# Substitutions in a minibinder against ribosomal protein L30

The target is bacterial 50S ribosomal protein L30: MSTETKENTPKAQSGSTKTPNLKITLVKSLIGSTQRQRRVAESLGLRRINQSSGHFDTPIIQGMIHKIQHLIKVEMV

The starting design is an 89-residue minibinder: SFEDYVRSVMSPSDAREHLNFFYGIRDFAEEDVADGLSLAEVRDMIDHDINAHLAQLGAEAGLSAEVVEILRRRSFARKNRIMAELAAQ

Co-folded model of the target and the binder:
Amino acid sequence: MSTETKENTPKAQSGSTKTPNLKITLVKSLIGSTQRQRRVAESLGLRRINQSSGHFDTPIIQGMIHKIQHLIKVEMV
Amino acid sequence: SFEDYVRSVMSPSDAREHLNFFYGIRDFAEEDVADGLSLAEVRDMIDHDINAHLAQLGAEAGLSAEVVEILRRRSFARKNRIMAELAAQ
């Protein structure tokens, strides 16, 4: 069964399971931040200055980004 | 009087940022050890962040290399004391 319109099952396009489309980099140290801010950053895989982590652009990830916007740099990849 | 020194060489907001970092070293180290990181891993993370934080702060606050080195020496001294205390537990 080969109708490509069917795979718009869009799963192929819907948020993609292939590779992360955000690169998040910690640009300010977590030392001295609140525990809440540390936990958010750690959930994103960030622990030290200049460390980067890849993520999918989802509402949950965007919510985490919003909570620590001043500590990170976000890039689309 | 170290706090007085820090406040004398930079703006109030920059001083608050540095003092939060400086006094935050203990909580950071304790929480990482509690999370199961080795002392070597914790030390490496703190050393990295001391240098990166002071490079950024020095540039943003216009600090001389002499001031940055004073802040660096005190930050490493505090880290060494905290790490020694944790190793003794």

The site on the target combines exposed hydrophobic loop residues (Leu30, Ile31 and Ile49) with positive charges: Lys28, Arg47 and Arg48 in loops, and Arg38 and Arg39 on a helix that also carries the acidic Glu42. The binder meets this surface with its second and third helices. All structures and outcomes here come from computation, and none has been measured in an experiment.

## 1. F28E/H53M

What happens when the starting design takes F28E in helix 2 and H53M in helix 3?

The predicted effect is strongly negative. The binder's Phe28 originally rests against the target's Leu30, Ile31 and Arg38, while its His53 only grazes target Ile49. The variant cannot be placed reliably on the target. A charge beside hydrophobic residues is a plausible cause, though the two substitutions are not separated here.

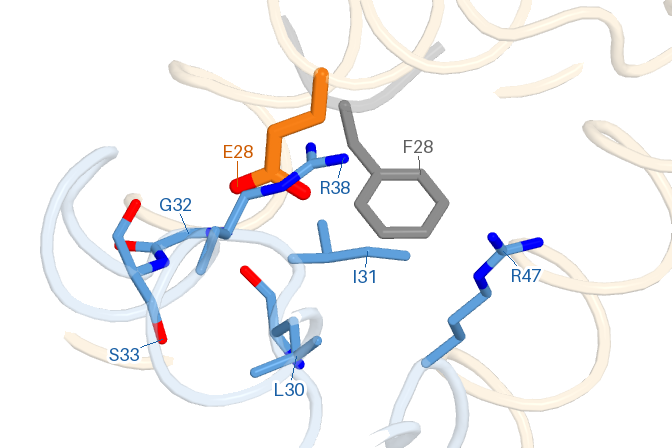
F28E laid onto the earlier pose, with the old side chain gray, the new one orange and target residues, including Leu30, Ile31 and Arg38, blue. These views use one predicted model apiece and draw its polar contacts as dashes; the text counts only contacts that most of the models share.

## 2. F28N/D32A

How does the binder fare with two neutral replacements in helix 2, F28N/D32A?

Computed binding goes down sharply, and no dependable pose emerges. The variant gives up both the Phe28 ring and Asp32, which pairs with target Arg38 but also lies near target Glu42. Any relief of that repulsion appears too small to cover the losses.

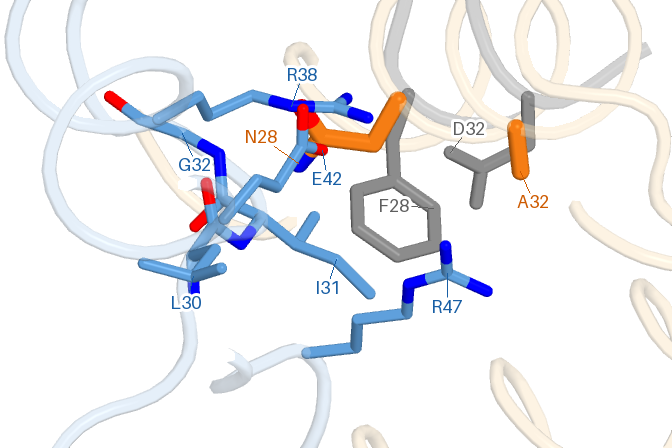
F28N/D32A laid onto the earlier pose, near target Leu30, Ile31, Arg38 and Glu42.

## 3. F28G

What does removing a side chain outright, with F28G alone, do?

It is expected to reduce affinity greatly. Where Phe28 lies against target Leu30, Ile31 and Arg38, glycine makes only a glancing contact with Arg38. This variant isolates position 28 and suggests that the ring's hydrophobic bulk anchors the interface. Glycine may also destabilize helix 2.

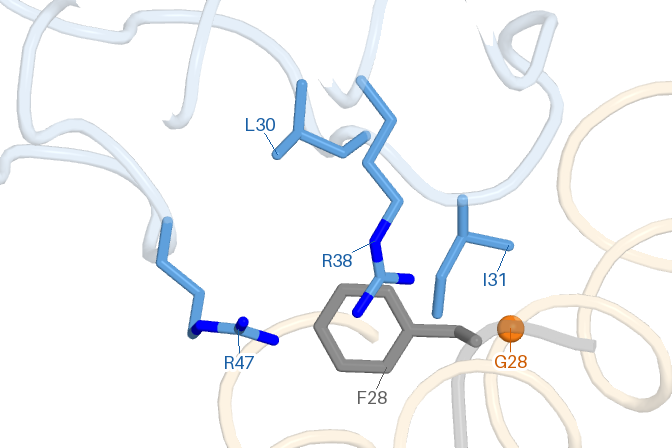
F28G beside target Leu30, Ile31, Arg38 and Arg47.

## 4. F21W/D44Q

How does F21W/D44Q, which enlarges a ring in helix 2 and removes a charge from helix 3, compare with the start?

The modelled interface deteriorates. Binder Phe21 sits against target Ser29 and Ile31; tryptophan keeps the Ile31 contact and hydrogen-bonds to Ser29. Binder Asp44 forms a salt bridge with target Arg48, which glutamine scarcely reaches.

Elsewhere, the binder's Asn20, Ile25 and Asp35 gain contacts with the target's Gly32, Ile31 and Arg39 respectively, while binder Ile46 leaves Ile31. The lost charge pair may outweigh these gains, but the larger ring could also be responsible.

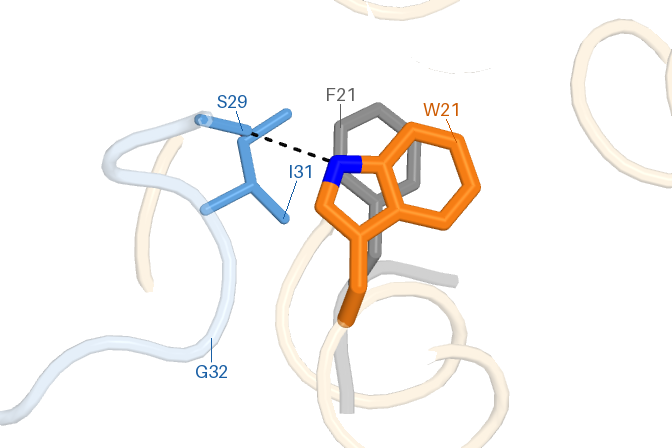
F21W beside target Ser29, Ile31 and Gly32.

## 5. D32E/D49W

What follows from replacing two binder aspartates with D32E/D49W?

The pair is predicted to impair binding severely. In helix 3, Asp49 nestles among target Ser29, Arg48 and Ile49, hydrogen-bonding to Ser29 and the Ile49 backbone. Tryptophan probably cannot fit this polar niche, whereas D32E retains the charge that pairs with target Arg38. Without a reliable pose for the variant, this remains an inference.

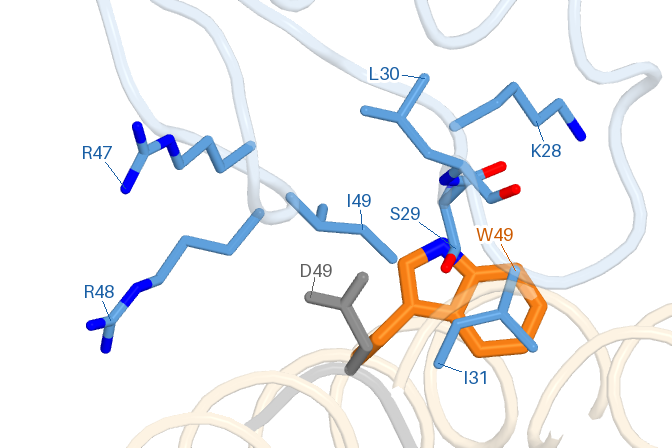
D49W laid onto the earlier pose, among target Ser29, Arg48 and Ile49.

## 6. F28D/Q56L

Does F28D/Q56L, with an acid in helix 2 and a leucine in helix 3, help or hurt?

Computed binding falls steeply, leaving no trustworthy pose. Aspartate is poorly suited to covering target Leu30 and Ile31 as Phe28 does, and a leucine side chain cannot reproduce the hydrogen bond from Gln56 to the backbone of target Val27. Given F28G, the missing ring could be explanation enough.

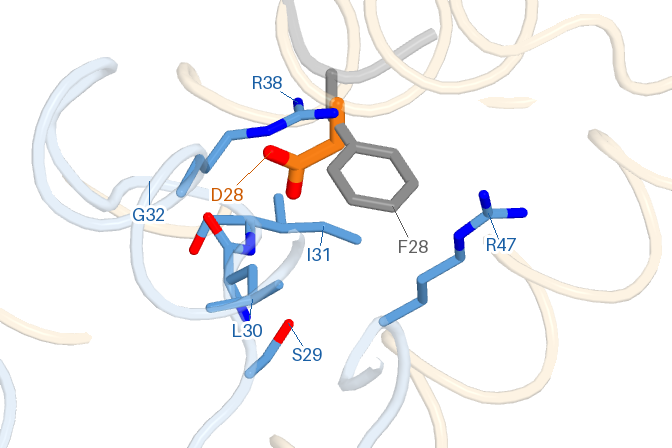
F28D laid onto the earlier pose, facing target Leu30, Ile31 and Arg38.

## 7. D27L/Q56H

What is the effect of D27L in helix 2 together with Q56H?

The predicted effect is negative. Binder Asp27 only brushes target Arg38, and leucine there finds no lasting partner. His56 leans on target Lys28 in place of glutamine's hydrogen bond to the Val27 backbone. The cost may come from that lost bond, from removing an acid near a basic surface, or from both.

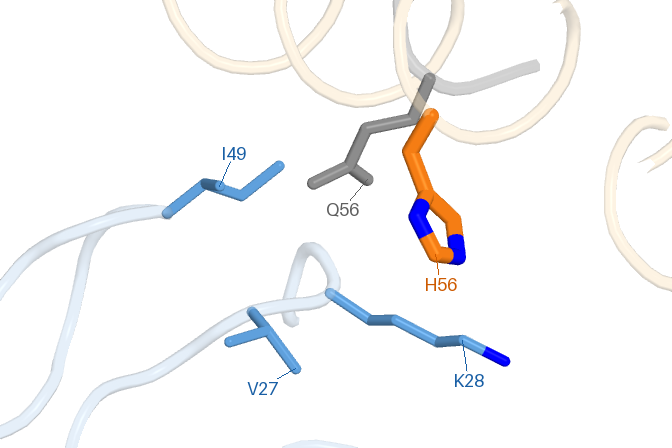
Q56H beside target Val27, Lys28 and Ile49.

## 8. E31D

Does it matter if E31D shortens an acidic side chain in helix 2 by one carbon?

It does: the substitution is expected to enhance affinity. Glu31 lies along target Gln35 and Arg38 and forms a salt bridge with the latter. Asp31 keeps the bridge without the packing, and binder Asp35 gains a salt bridge to target Arg39. The shorter acid may let the charged faces settle together more favorably. E31D is carried forward in the best design so far.

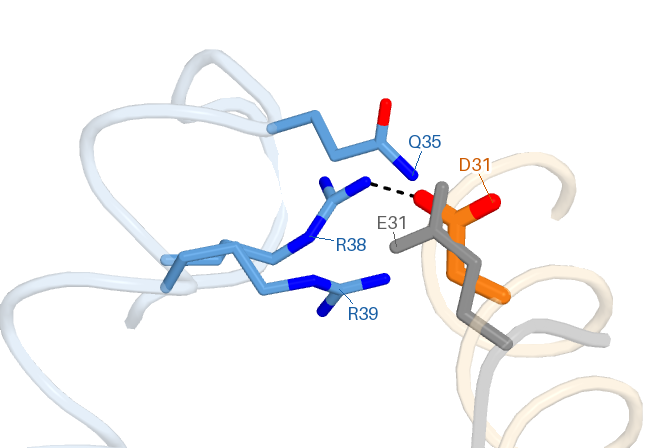
E31D beside target Gln35, Arg38 and Arg39.

## 9. I25M/A52L

How does this new design respond to I25M in helix 2 and A52L in helix 3?

The modelled interface improves, and both substitutions are kept. Met25, like the isoleucine before it, makes only marginal contact with target Ile31 in this variant. Leu52 touches target Ile49 as alanine does, but offers more hydrophobic surface. Fuller coverage of Ile49 is a reasonable explanation, although neither substitution is tested alone.

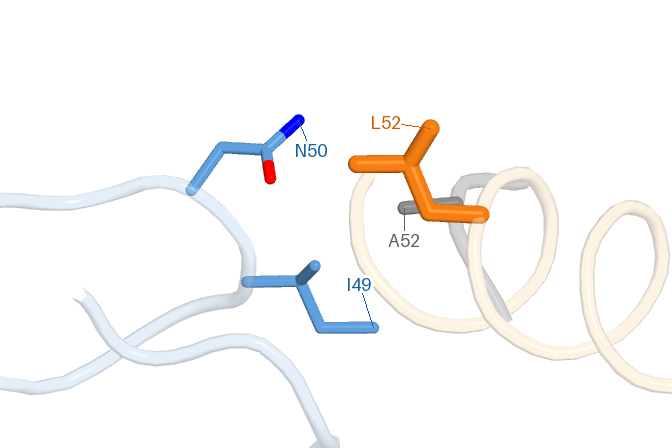
A52L beside target Ile49 and Asn50.

## 10. D35Y

What happens when D35Y puts an aromatic residue in place of an acid in helix 2?

Computed binding goes down. Asp35 pairs with target Arg39 while lying near target Glu42; tyrosine holds no stable contact. Binder His48 and Asp49 also lose their hydrogen bonds to the backbone of target Ile49. The acid's attraction to arginine seems worth more than its repulsion from Glu42 costs.

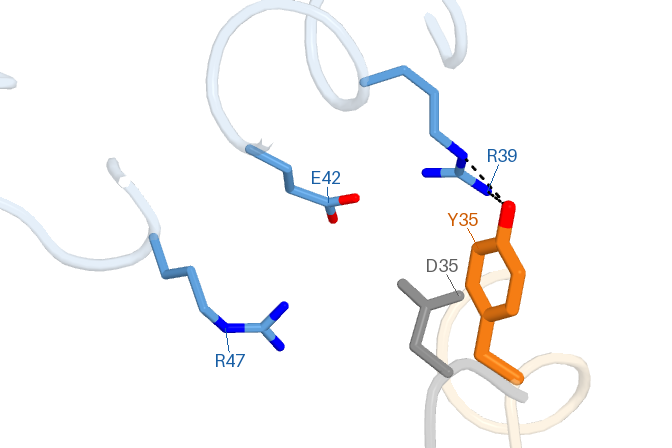
D35Y near target Arg39, Glu42 and Arg47.

## 11. S75A

What does S75A, which removes a hydroxyl from binder helix 4, do?

It is predicted to impair binding greatly. Neither serine nor alanine here has a persistent contact with the target. At the interface, binder Asp49 gains contact with target Ile31 but loses its packing against Arg48 and its hydrogen bond to the Ile49 backbone. An indirect effect through the binder's fold is possible, but the contacts do not show how it would arise.

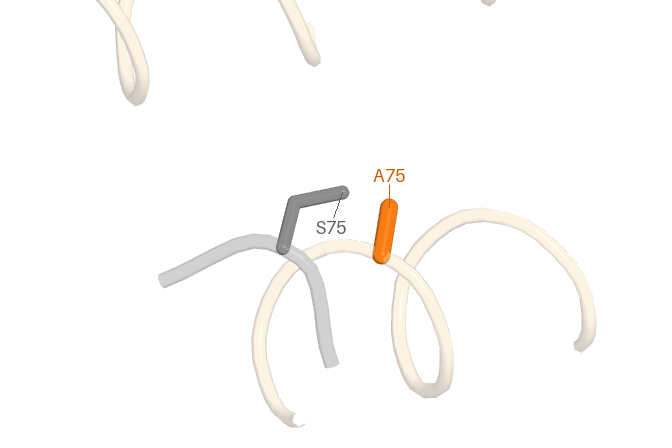
S75A, with no target residue close enough to be drawn.

## 12. H48Q/L52N

How do two amides in helix 3, H48Q/L52N, compare with the best design so far?

The modelled interface deteriorates badly. His48 lies against target Arg48 and hydrogen-bonds to the Ile49 backbone, whereas Gln48 hydrogen-bonds to Arg48. Asn52 still meets target Ile49, but with a polar group where leucine is hydrophobic. Binder Asp49 also loses its bond to that backbone. New contacts from binder Asp35 and Met45 to the target's arginines apparently cannot make up for the looser hold on Ile49.

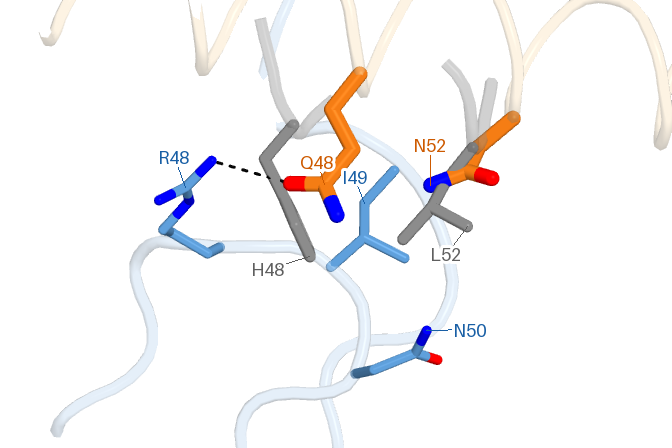
H48Q/L52N beside target Arg48, Ile49 and Asn50.

## 13. M45I

What comes of M45I, an exchange of one hydrophobic residue for another in helix 3?

Computed binding goes up. Met45 contacts target Arg47, while Ile45 rests against both Arg47 and Arg48. Target Arg47 also gains a salt bridge from binder Asp35 and packing from Leu37 in a binder loop. Arginine has a nonpolar stem beneath its charged tip, and the compact, branched isoleucine may fit those stems better. M45I joins E31D, I25M and A52L in the best design so far.

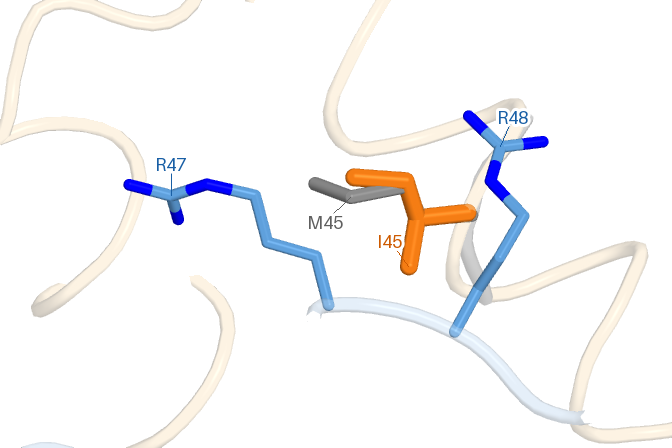
M45I beside target Arg47 and Arg48.

## 14. H48Y

How does a larger ring in helix 3, H48Y, affect the design?

It is expected to reduce affinity substantially. Tyr48 keeps histidine's packing against target Arg48 and a hydrogen bond to the Ile49 backbone, so its own contacts do not explain the result. Nearby, binder Asp35 and Ile45 lose target Arg47, with Asp35 pairing with Arg38 instead, and binder Asp49 loses target Arg48. The extra bulk may shift the binder against this loop.

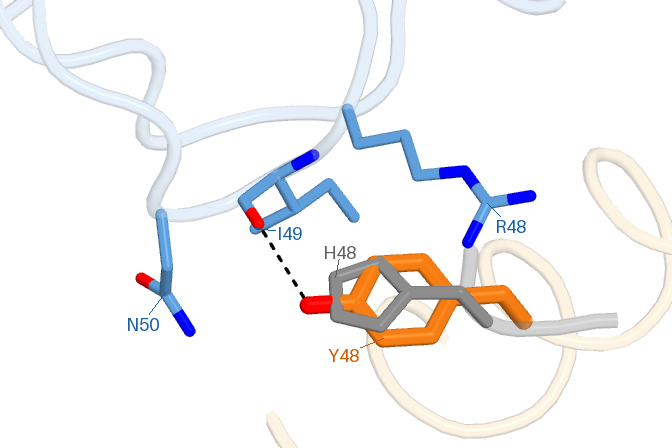
H48Y beside target Arg48, Ile49 and Asn50.

## 15. D49W

What does D49W do without an accompanying substitution?

The predicted effect is again strongly negative, and the variant has no credible pose. The tryptophan side chain cannot accept hydrogen bonds as Asp49 can from target Ser29 and the Ile49 backbone, and it is probably too large for the space. This substitution could therefore account for the outcome of D32E/D49W by itself.

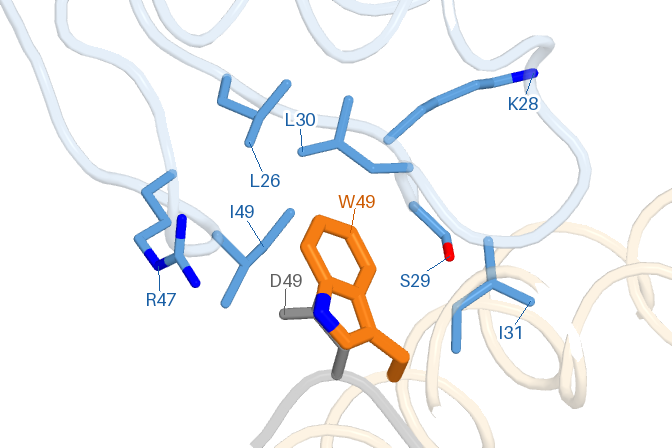
D49W near target Ser29, Ile31, Arg47 and Ile49.

## 16. H53S

Does shrinking a helix 3 side chain with H53S change anything?

Computed binding stays about the same, and the substitution is not kept. Histidine and serine both merely skim target Ile49, which suggests that position 53 has little to lose at the edge of the interface.

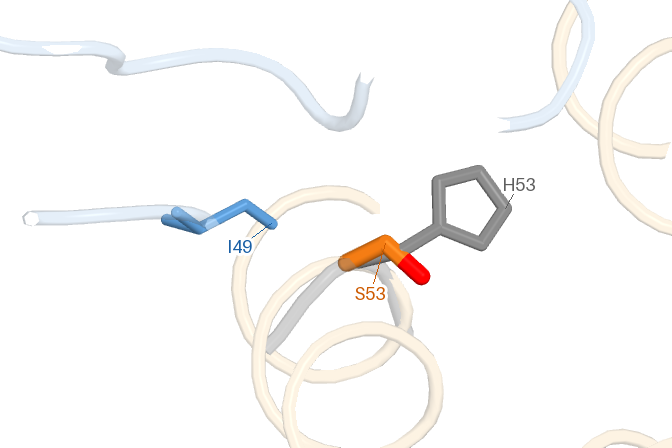
H53S near target Ile49.

## 17. D32L/L52V

How does D32L/L52V fare, removing a charge from helix 2 and trimming a side chain in helix 3?

It is predicted to impair binding. In the best design so far, Asp32 remains near target Glu42 but forms a salt bridge with Arg47, which Leu32 hardly contacts. Val52 still touches target Ile49, with less reach than leucine. Packing also lapses between binder Met25, Ile45 and His48 and target Ile31, Arg47 and Arg48 respectively. Either substitution could be the cause.

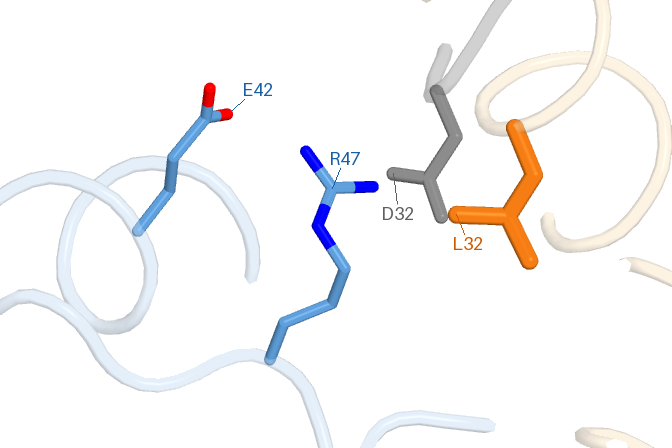
D32L near target Glu42 and Arg47.

## 18. H53F

What if H53F places a hydrophobic ring in helix 3?

The predicted effect is roughly neutral, so histidine stays. Phe53 makes the same faint contact with target Ile49, and binder Met25 slips off target Ile31 at no evident cost. Together with H53S, this points to a tolerant position.

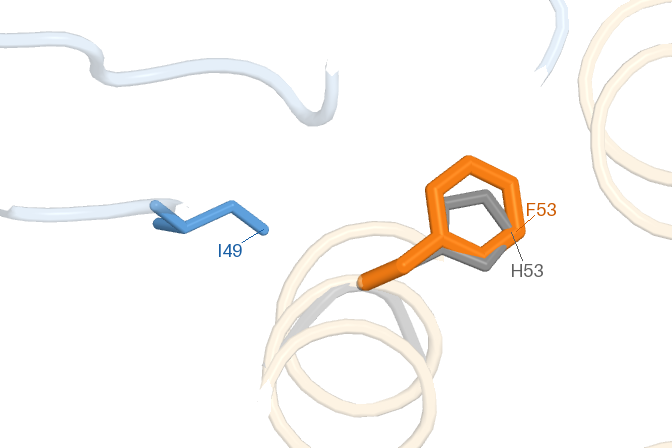
H53F near target Ile49.

## 19. N20E/H48F

What results from combining N20E in helix 2 with H48F in helix 3?

Computed binding goes down a long way. Binder position 20 only grazes target Gly32 with either residue. Phe48 leans on target Ile49 but gives up histidine's backbone hydrogen bond and its contact with Arg48, and binder Asp32 and Leu37 lose target Arg47. H48F is not isolated, but the result fits a need for both the size and the polarity of histidine.

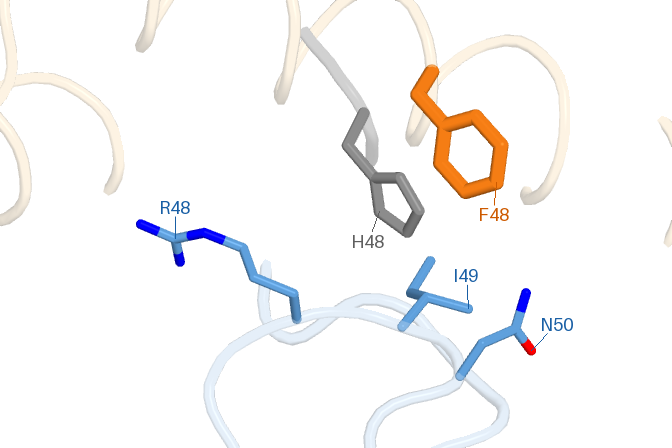
H48F beside target Arg48, Ile49 and Asn50.

## What the target wants from a binder

The best design overall carries I25M/E31D/M45I/A52L: SFEDYVRSVMSPSDAREHLNFFYGMRDFAEDDVADGLSLAEVRDIIDHDINLHLAQLGAEAGLSAEVVEILRRRSFARKNRIMAELAAQ

Its predicted binding is far better than that of the start, and its interface is modelled with confidence.

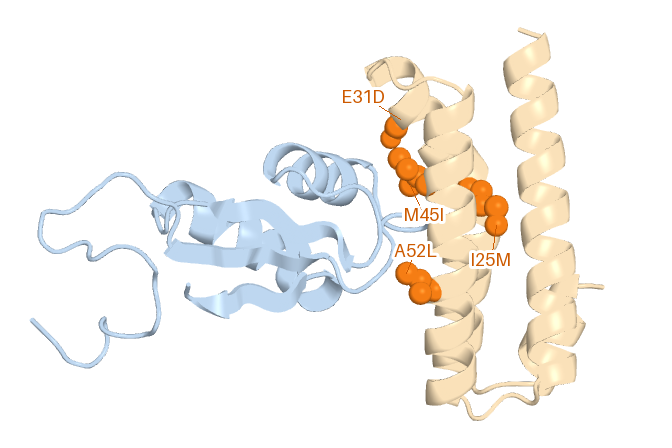
The whole final complex, with the target pale blue, the binder pale orange and the side chains that differ from the start as orange spheres.

The predictions favor a large hydrophobic residue, here phenylalanine, at binder position 28 against target Leu30, Ile31 and Arg38, with binder Phe21, Met25 and Ile46 also gathered around Ile31. They likewise favor compact hydrogen-bonding residues, His48 and Asp49 of the binder, at the backbone of target Ile49. Aliphatic side chains suit the neighboring positions: Ile45 against target Arg47 and Arg48, and probably Leu52 against target Ile49.

Around this core, the models favor acids facing the target's arginines: a short Asp31 for Arg38, Asp35 for Arg39 and Arg47, and probably Asp32 for Arg47, despite the nearby Glu42. Binder Glu17 and Glu60 pair with target Lys28 but are untested, and Gln56, which bonds to the backbone of target Val27, is changed only alongside other positions.

The predictions argue against small or polar residues at binder position 28, tryptophan at 49, replacing His48, and trading interface acids for neutral side chains. Position 53 accepts serine or phenylalanine, but distance from the target is no guarantee of freedom: the models favor keeping the binder's Ser75 as well.